# Sequence changes in a nanobody designed against a class I cytochrome c

Target, a class I cytochrome c from Pseudomonadota (possibly one domain of the protein): MTKGHRALLAAAAAAMLSLPGLAQAGCASGDFTAAQAATGQTLYDANCAACHMTNLSGGSGPALGGAKFKSYLEFTKITGAQLLAFIKSQMPYQAPGSLKSAEYDAIFAHILQQNGYPSGSTKLDAETASCIKMLPYPGKS

Starting binder, a 115-residue nanobody (VHH): QLQLVESGGGLVQAGGSMRLSCAASRNVYDYEMGWHRQAPGKQRELVAKILYRATKYADSVKGRFTISRDNTKNTVYLQMNSLKVEDTAVYYCAAEDLDTGKEYWGQGTQVTVSS

Predicted complex (target, then binder):
Amino acid sequence: MTKGHRALLAAAAAAMLSLPGLAQAGCASGDFTAAQAATGQTLYDANCAACHMTNLSGGSGPALGGAKFKSYLEFTKITGAQLLAFIKSQMPYQAPGSLKSAEYDAIFAHILQQNGYPSGSTKLDAETASCIKMLPYPGKS
Amino acid sequence: QLQLVESGGGLVQAGGSMRLSCAASRNVYDYEMGWHRQAPGKQRELVAKILYRATKYADSVKGRFTISRDNTKNTVYLQMNSLKVEDTAVYYCAAEDLDTGKEYWGQGTQVTVSS
Repeated sequence: MTKGHRALLAAAAAAMLSLPGLAQAGCASGDFTAAQAATGQTLYDANCAACHMTNLSGGSGPALGGAKFKSYLEFTKITGAQLLAFIKSQMPYQAPGSLKSAEYDAIFAHILQQNGYPSGSTKLDAETASCIKMLPYPGKS
Repeated sequence: QLQLVESGGGLVQAGGSMRLSCAASRNVYDYEMGWHRQAPGKQRELVAKILYRATKYADSVKGRFTISRDNTKNTVYLQMNSLKVEDTAVYYCAAEDLDTGKEYWGQGTQVTVSS
């Protein structure tokens, strides 16, 4: 970072700023953008809430928030990438896979936001979902 | 208030198959359901558990036993294949309420595997 002794230390300093244990390129700050989550709320309410409730508490479909969702995450150890892929292929139950890929990304961002996962500059998609650690569960709501 | 009743146990020869059923007195869709067993002189041990569509098994039964559920019948099953004498035990159905952590247990069904 310092320019006082240019060229000799720049590469090493850049490597040391990478967070260990994170996936490679595309893992910036946060798991999704606030804009994605806002779009996702509208899409969630329209496509998911009939079964999962607007507050994610569950109904004819399982809870997508709170203690039940935490228990599911701990039971399965499912990764963010795996959960997004499951939603894309299996939901909505009556018409699996019927939404556009970016719509599922936004819906997932909404679910993440409602569970206390961090937003930031990372635009959530199938590739960046590999950066999402569902555990430890961050929220109570 | 939730009651669990196991059935399907009995005597079976080694290498045989058996299916246990656990009938719940009400809807258990949001419960973690499981089968445990207790062999004579041993502590009760987990056999299999299911939450929604996700399953887990003890290493000693993996590949031989299958847990499943039919939510329209409020029933959980344990399909046991390739049975061994060491599978002899009383098998218990268990449910855990995910909101409160309260556990419910059946009275058990005996499974006896003869060589």

The site comprises the target's helical residues Lys68, Ser71, Tyr72 and Phe75, flanked by a loop containing Pro62. The binder's Glu32, Lys49, Leu51, Ala54 and Lys56 surround target Phe75, while its Asp30 and Asp99 form salt bridges with target Lys68. Binder Tyr52 rests on target Pro62, and binder Arg53 on target Phe86. Numbering is sequential along each chain and follows no antibody scheme.

All structures and effects described here come from computational prediction and have not been measured. Each step modifies the running best, initially the starting design, and is compared with it.

## 1. L51T

L51T makes predicted binding much weaker. In the binder's CDR2, Leu51 lies against target Tyr72 and Phe75, whereas the threonine variant cannot be placed reliably. A shorter, more polar side chain probably covers these aromatic rings poorly. Leucine stays.

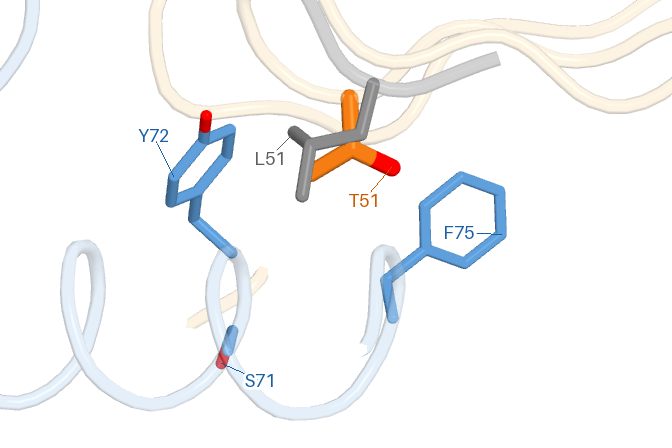
L51T beside target Ser71, Tyr72 and Phe75, with the old side chain in gray, the new one in orange and target residues in blue. Here and below, any dashes link polar atoms that lie close in one sampled model; a bond that most other predictions lack is treated as absent in the text.

## 2. E32I/K49Y/I50Y

E32I/K49Y/I50Y ranks far worse and is dropped. Binder Glu32 and Lys49 originally sit against target Phe75, which Ile50 only grazes. The variant has no dependable binding geometry. Added rings may crowd the phenylalanine, but the step does not separate the changes.

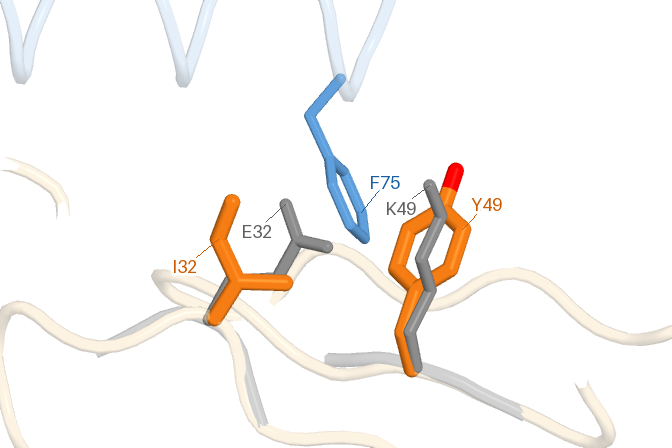
K49Y and E32I near target Phe75, with the variant superimposed on the earlier design's pose.

## 3. D30Q/E32D/Y52L

With D30Q/E32D/Y52L, computed binding goes down sharply, and the starting design stands. Glutamine removes the charge that binder Asp30 pairs with target Lys68, aspartate shortens the side chain meeting target Phe75, and leucine replaces the ring on target Pro62. Any of these could matter, and the new complex is too uncertain to show which.

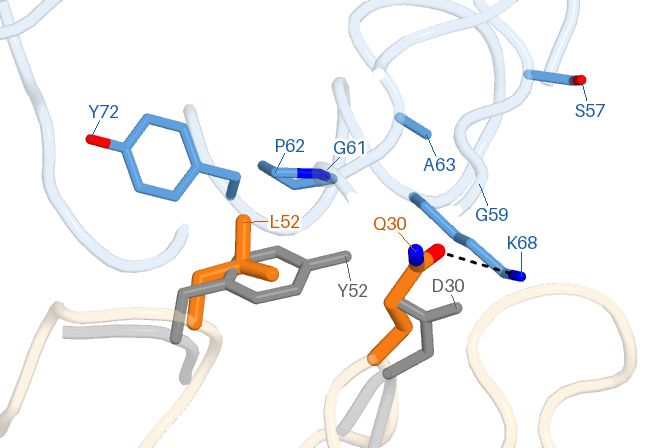
D30Q and Y52L with target Pro62, its surrounding loop, Lys68 and Tyr72.

## 4. K49Y

K49Y alone ranks far worse and is rejected. Binder Lys49 lies against target Phe75, but tyrosine leaves the binding mode unresolved. This part of step 2 is therefore enough for a large loss. A slender, flexible chain may fit here where a rigid ring cannot.

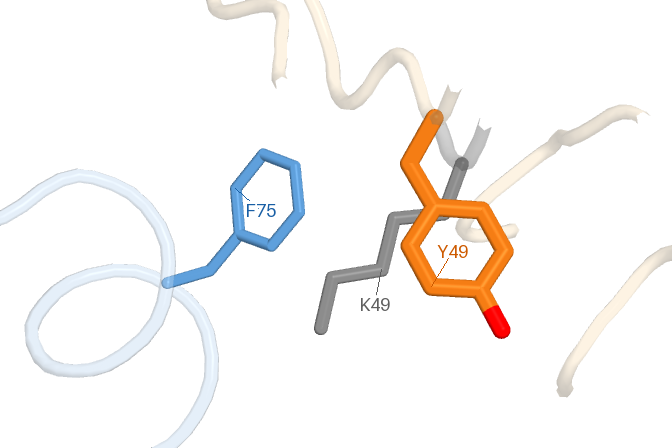
K49Y next to target Phe75.

## 5. E96R/L98A

Predicted affinity rises with E96R/L98A, which becomes the running best. In the binder's CDR3, Glu96 has no persistent contact, while Arg96 brushes target Ser71. Binder Leu98 touches target Lys68 and Ser71, and Ala98 keeps only Lys68. The smaller residue may let the loop settle against the helix, although the charge reversal could also contribute.

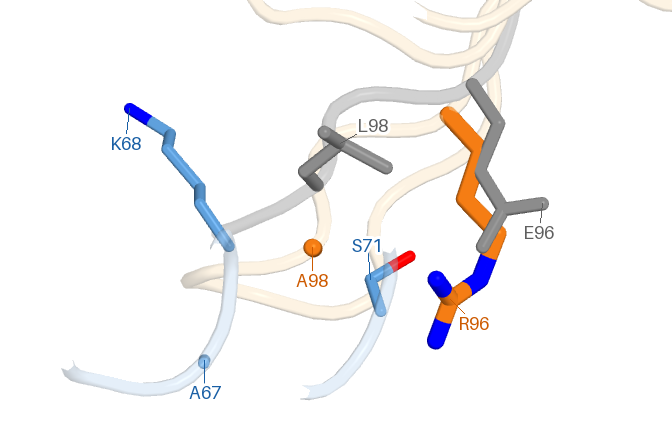
L98A and E96R facing target Ala67, Lys68 and Ser71.

## 6. Y29I/T55F

Y29I/T55F sends computed binding steeply down and is not kept. Beforehand, binder Tyr29 leans on target Pro62 and binder Thr55 skims target Phe75. Afterwards, no trustworthy complex emerges. Either losing the ring at 29 or adding one at 55 might be responsible.

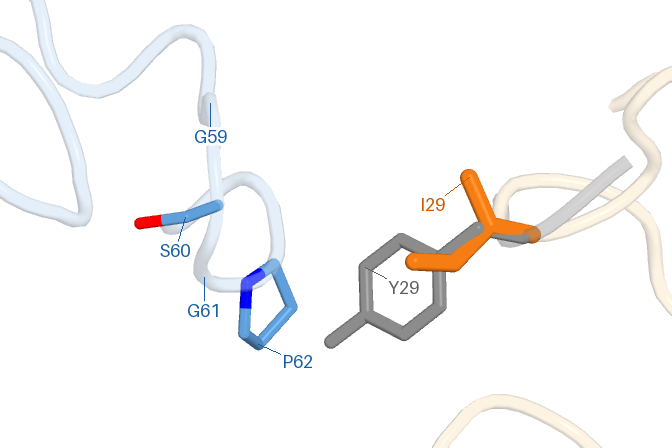
Y29I beside target Gly59, Ser60, Gly61 and Pro62.

## 7. E32Y

Predicted binding is far weaker with E32Y, so glutamate remains. Binder Glu32 borders target Phe75, and the tyrosine variant's placement is uncertain. As at position 49, there may be too little room for another ring.

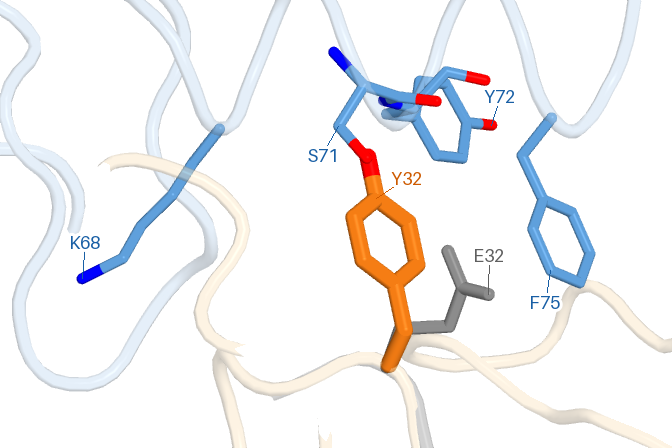
E32Y overlaid on the earlier design's pose, with target Lys68, Ser71, Tyr72 and Phe75.

## 8. G101E

G101E ranks better and is carried forward. Neither glycine nor glutamate at this CDR3 position touches the target consistently. Elsewhere, binder Asp97 gains a salt bridge to target Lys68 and binder Ala98 reaches target Ala67, while binder Tyr29 leaves target Pro62. The benefit seems indirect: replacing flexible glycine may favor a useful loop shape, and extra negative charge may suit the target lysine.

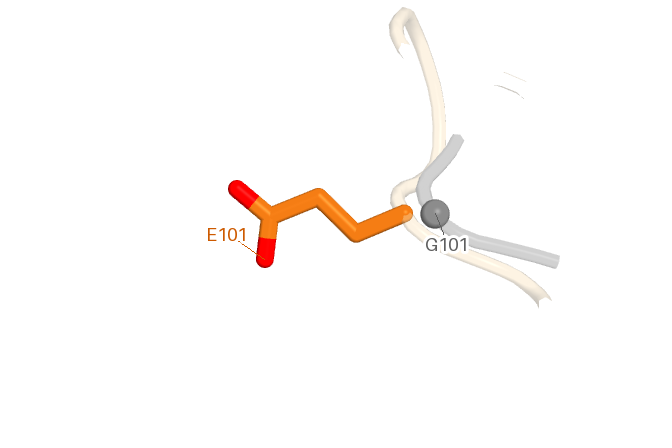
G101E, with no target residue near enough to be drawn.

## 9. M33V/A54N/E103T

Computed binding goes up with M33V/A54N/E103T, and all three changes join the running best. Binder Asn54 keeps alanine's contact with target Phe75 and extends to Thr76, although binder Lys56 loses its hydrogen bond to the Phe75 backbone. Binder positions 33 and 103 make no lasting contact before or after. A small polar side chain beside threonine is a plausible source of the gain, but indirect effects of the other changes remain possible.

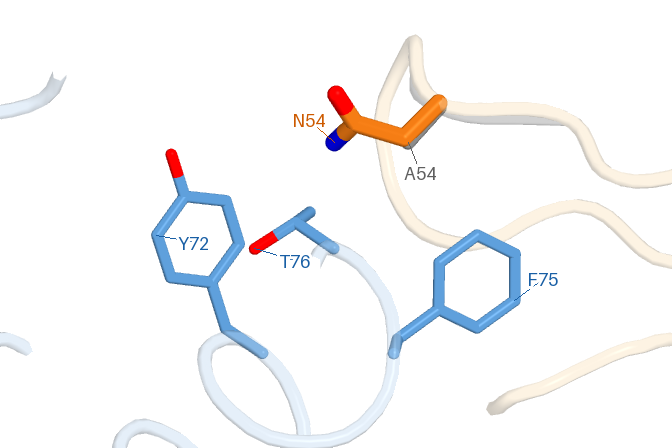
A54N with target Tyr72, Phe75 and Thr76.

## 10. D30E/Y52H

D30E/Y52H leaves predicted affinity about level and is not adopted. Binder His52 touches target Pro62 and Tyr72, as Tyr52 now does. Binder Glu30 still lies against target Lys68 but trades the salt bridge for contact with Pro62 and a hydrogen bond to the Ala63 backbone. The binder's Asp97 also loses its bridge, while its Lys56 regains the backbone bond to target Phe75. These gains and losses may cancel.

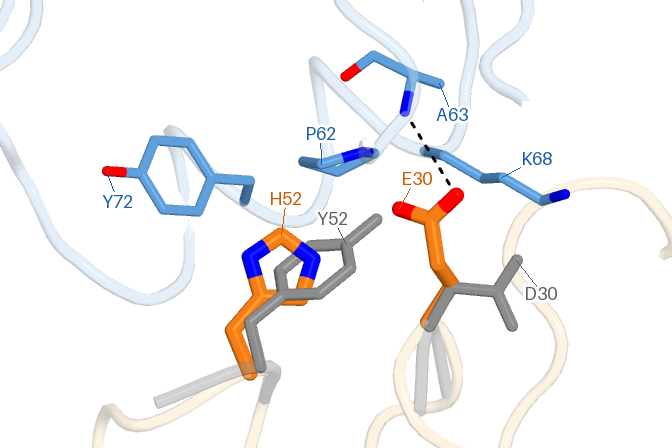
Y52H and D30E near target Pro62, Ala63, Lys68 and Tyr72.

## 11. Y52L/A98W

Y52L/A98W causes a large fall in predicted affinity and is discarded. In the running best, binder Tyr52 spans target Pro62 and Tyr72, and binder Ala98 fits against target Ala67 and Lys68. The variant's contacts cannot be assigned with confidence. Tryptophan may be too large beside the helix, though Y52L, also present in step 3, is another suspect.

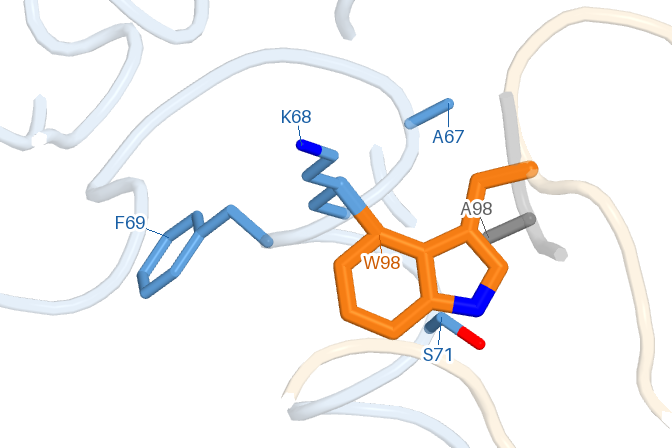
A98W alongside target Ala67, Lys68, Phe69 and Ser71.

## 12. D97E

D97E ranks about the same, and Asp97 is retained. The longer Glu97 gives up the salt bridge to target Lys68, and binder Asp99 no longer packs against that lysine. Binder Arg96 gains a hydrogen bond to target Ser71. The bridge from position 97 thus appears dispensable, or at least replaceable.

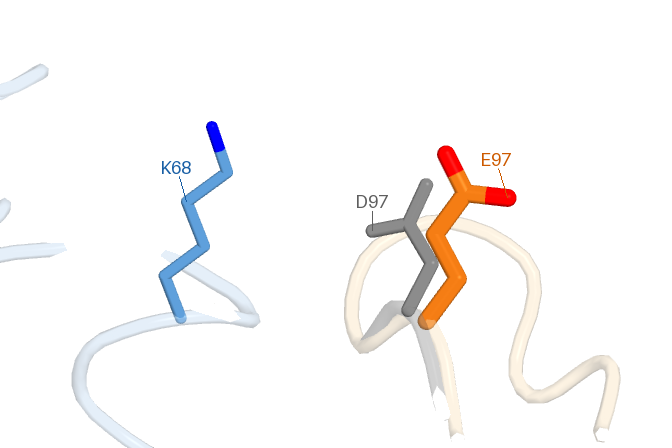
D97E and target Lys68.

## 13. D30N/Y52V

Predicted binding is weaker with D30N/Y52V, which is set aside. Binder Asn30 cannot form aspartate's salt bridge, but touches target Pro62 and Lys68 and hydrogen-bonds to the Ala63 backbone. Binder Val52 still meets target Pro62 and Tyr72. The binder's Tyr29 returns to Pro62, and its Lys56 bonds to the Phe75 backbone again.

These contacts resemble those of step 10 and do not explain the decline. Losing the charge at 30 or the ring at 52 might.

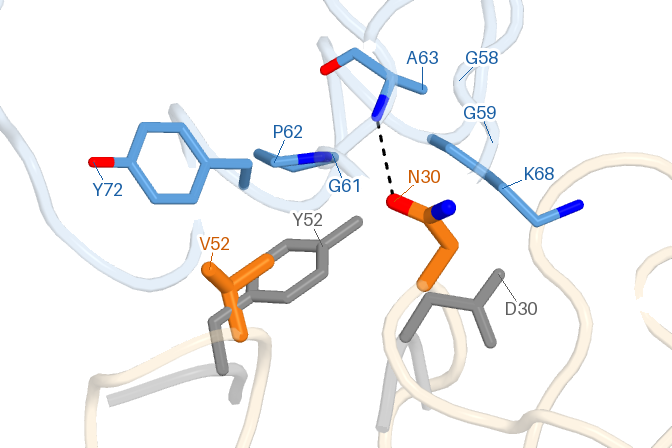
D30N and Y52V with target Lys68, Tyr72 and the loop around Pro62 and Ala63.

## 14. K49W/L51F/D99E

K49W/L51F/D99E ranks far worse, leaving the running best unchanged. Binder Trp49 stays on target Phe75, and binder Phe51 adds target Ser71 to leucine's contacts. Binder Glu99 touches target Lys68 without the former salt bridge, and binder Glu32 loses Phe75. Hydrogen bonds gained from binder Tyr52 and Lys56 to the target backbone at Ala63 and Phe75, respectively, do not rescue the design. Crowding at 49 would agree with step 4, but no single change can be blamed.

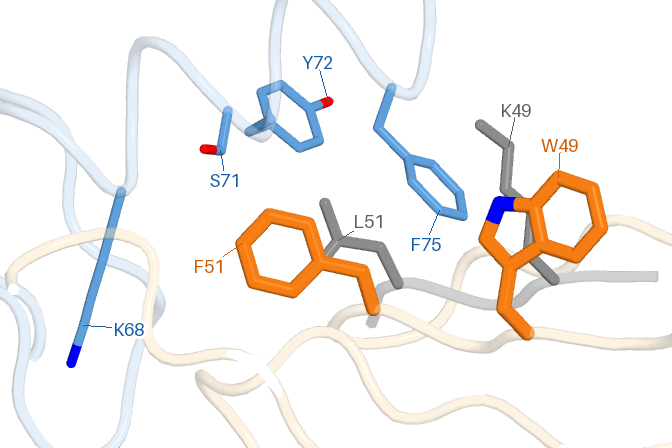
L51F and K49W with target Lys68, Ser71, Tyr72 and Phe75.

## 15. D30Y/K56Q

Computed binding goes down with D30Y/K56Q, and neither change is kept. Binder Tyr30 lies on target Pro62 and Lys68 and hydrogen-bonds to the backbone of Gly59 and Gly61, but the salt bridges from binder positions 30 and 97 disappear. Binder Gln56 keeps the contact with target Phe75 and bonds to its backbone. Step 10 tolerates losing the same bridges, so the missing negative charge, the added bulk or the change at 56 may matter more.

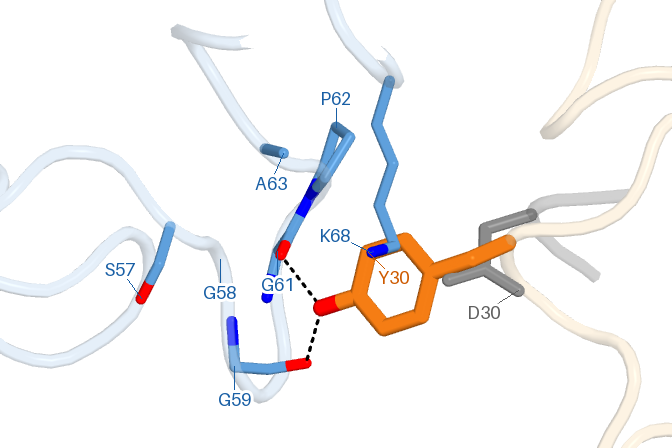
D30Y beside target Lys68 and loop residues including Gly59, Gly61 and Pro62.

## 16. Y31F/R96H

Predicted binding is essentially unchanged by Y31F/R96H, and the running best stands. Binder Phe31 just reaches target Lys68, where Tyr31 has no stable contact, and binder His96 loses arginine's light touch on target Ser71. Both positions appear peripheral.

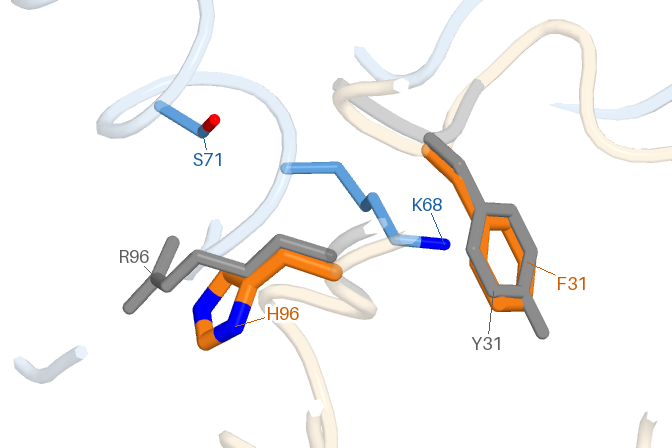
Y31F and R96H near target Lys68 and Ser71.

## 17. N54A/R96Q

With N54A/R96Q, predicted affinity falls, and the pair is rejected. Binder Ala54 keeps target Phe75 but loses Thr76, while binder Gln96 no longer reaches target Ser71. The backbone hydrogen bond from binder Lys56 returns. Since step 16 tolerates replacing Arg96, the result hints that Asn54 is useful, although glutamine need not behave like histidine.

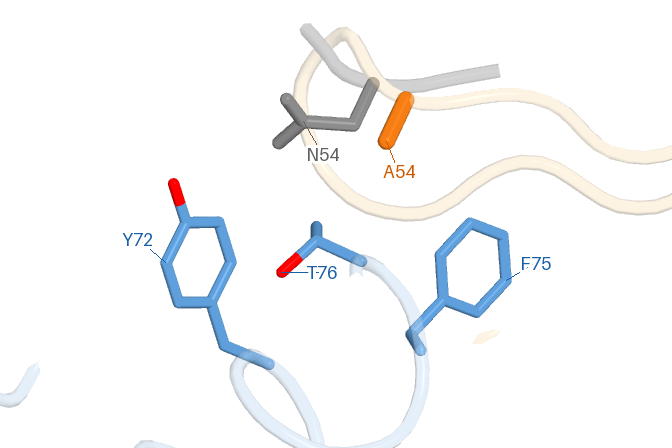
N54A facing target Tyr72, Phe75 and Thr76.

## 18. N54T/A98V

N54T/A98V ranks much worse and is not carried forward. Binder Thr54 preserves the contacts with target Phe75 and Thr76, while binder Val98 keeps target Lys68 but exchanges Ala67 for Ser71. Binder Glu32 gains a hydrogen bond to that serine, binder Tyr52 leaves target Tyr72, and binder Asp97 loses its salt bridge. Both new side chains branch near the backbone, and either could shift the fit.

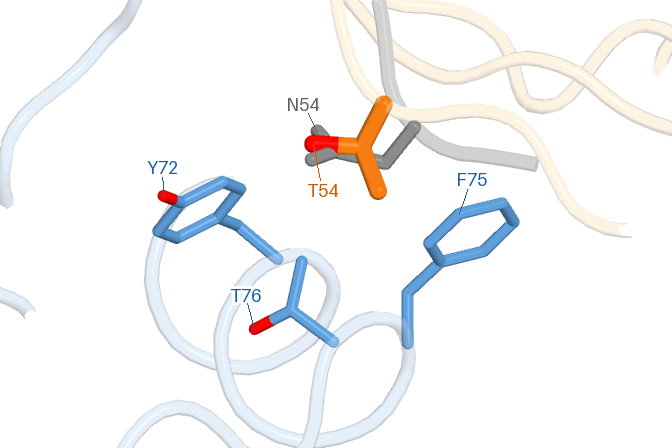
N54T next to target Tyr72, Phe75 and Thr76.

## The resulting design and the target's preferences

The overall best design comes from step 9. It carries M33V/A54N/E96R/L98A/G101E/E103T, ranks far better than the start and has a confidently predicted interface.

Final sequence: QLQLVESGGGLVQAGGSMRLSCAASRNVYDYEVGWHRQAPGKQRELVAKILYRNTKYADSVKGRFTISRDNTKNTVYLQMNSLKVEDTAVYYCAARDADTEKTYWGQGTQVTVSS

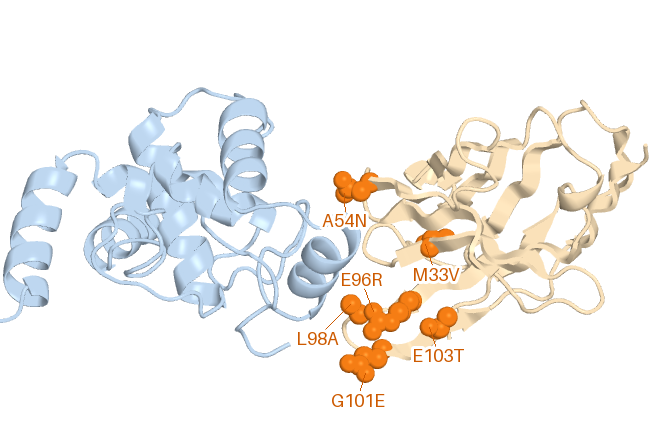
The whole final complex, with the target in pale blue, the binder in pale orange and side chains that differ from the start as orange spheres.

The predictions favor a binder that surrounds target Phe75 with non-aromatic side chains: a hydrophobic Leu51 that also covers target Tyr72, flexible Glu32, Lys49 and Lys56, and probably Asn54 reaching target Thr76. Around target Lys68, they favor an acidic patch formed by binder Asp30, Asp97 and Asp99, although not every salt bridge is needed. Glutamate is preferred to glycine at binder position 101 despite making no steady contact. Combined changes suggest, less firmly, a small residue at 98 against target Ala67 and Lys68, and a ring such as tyrosine or histidine at 52 against target Pro62 and Tyr72.

The clearest changes to avoid in the binder are threonine at 51 and tyrosine at 32 or 49, each of which greatly weakens predicted binding on its own. Enlarging residue 98, removing the charge at 30 and making 52 aliphatic also accompany losses, though always alongside other changes.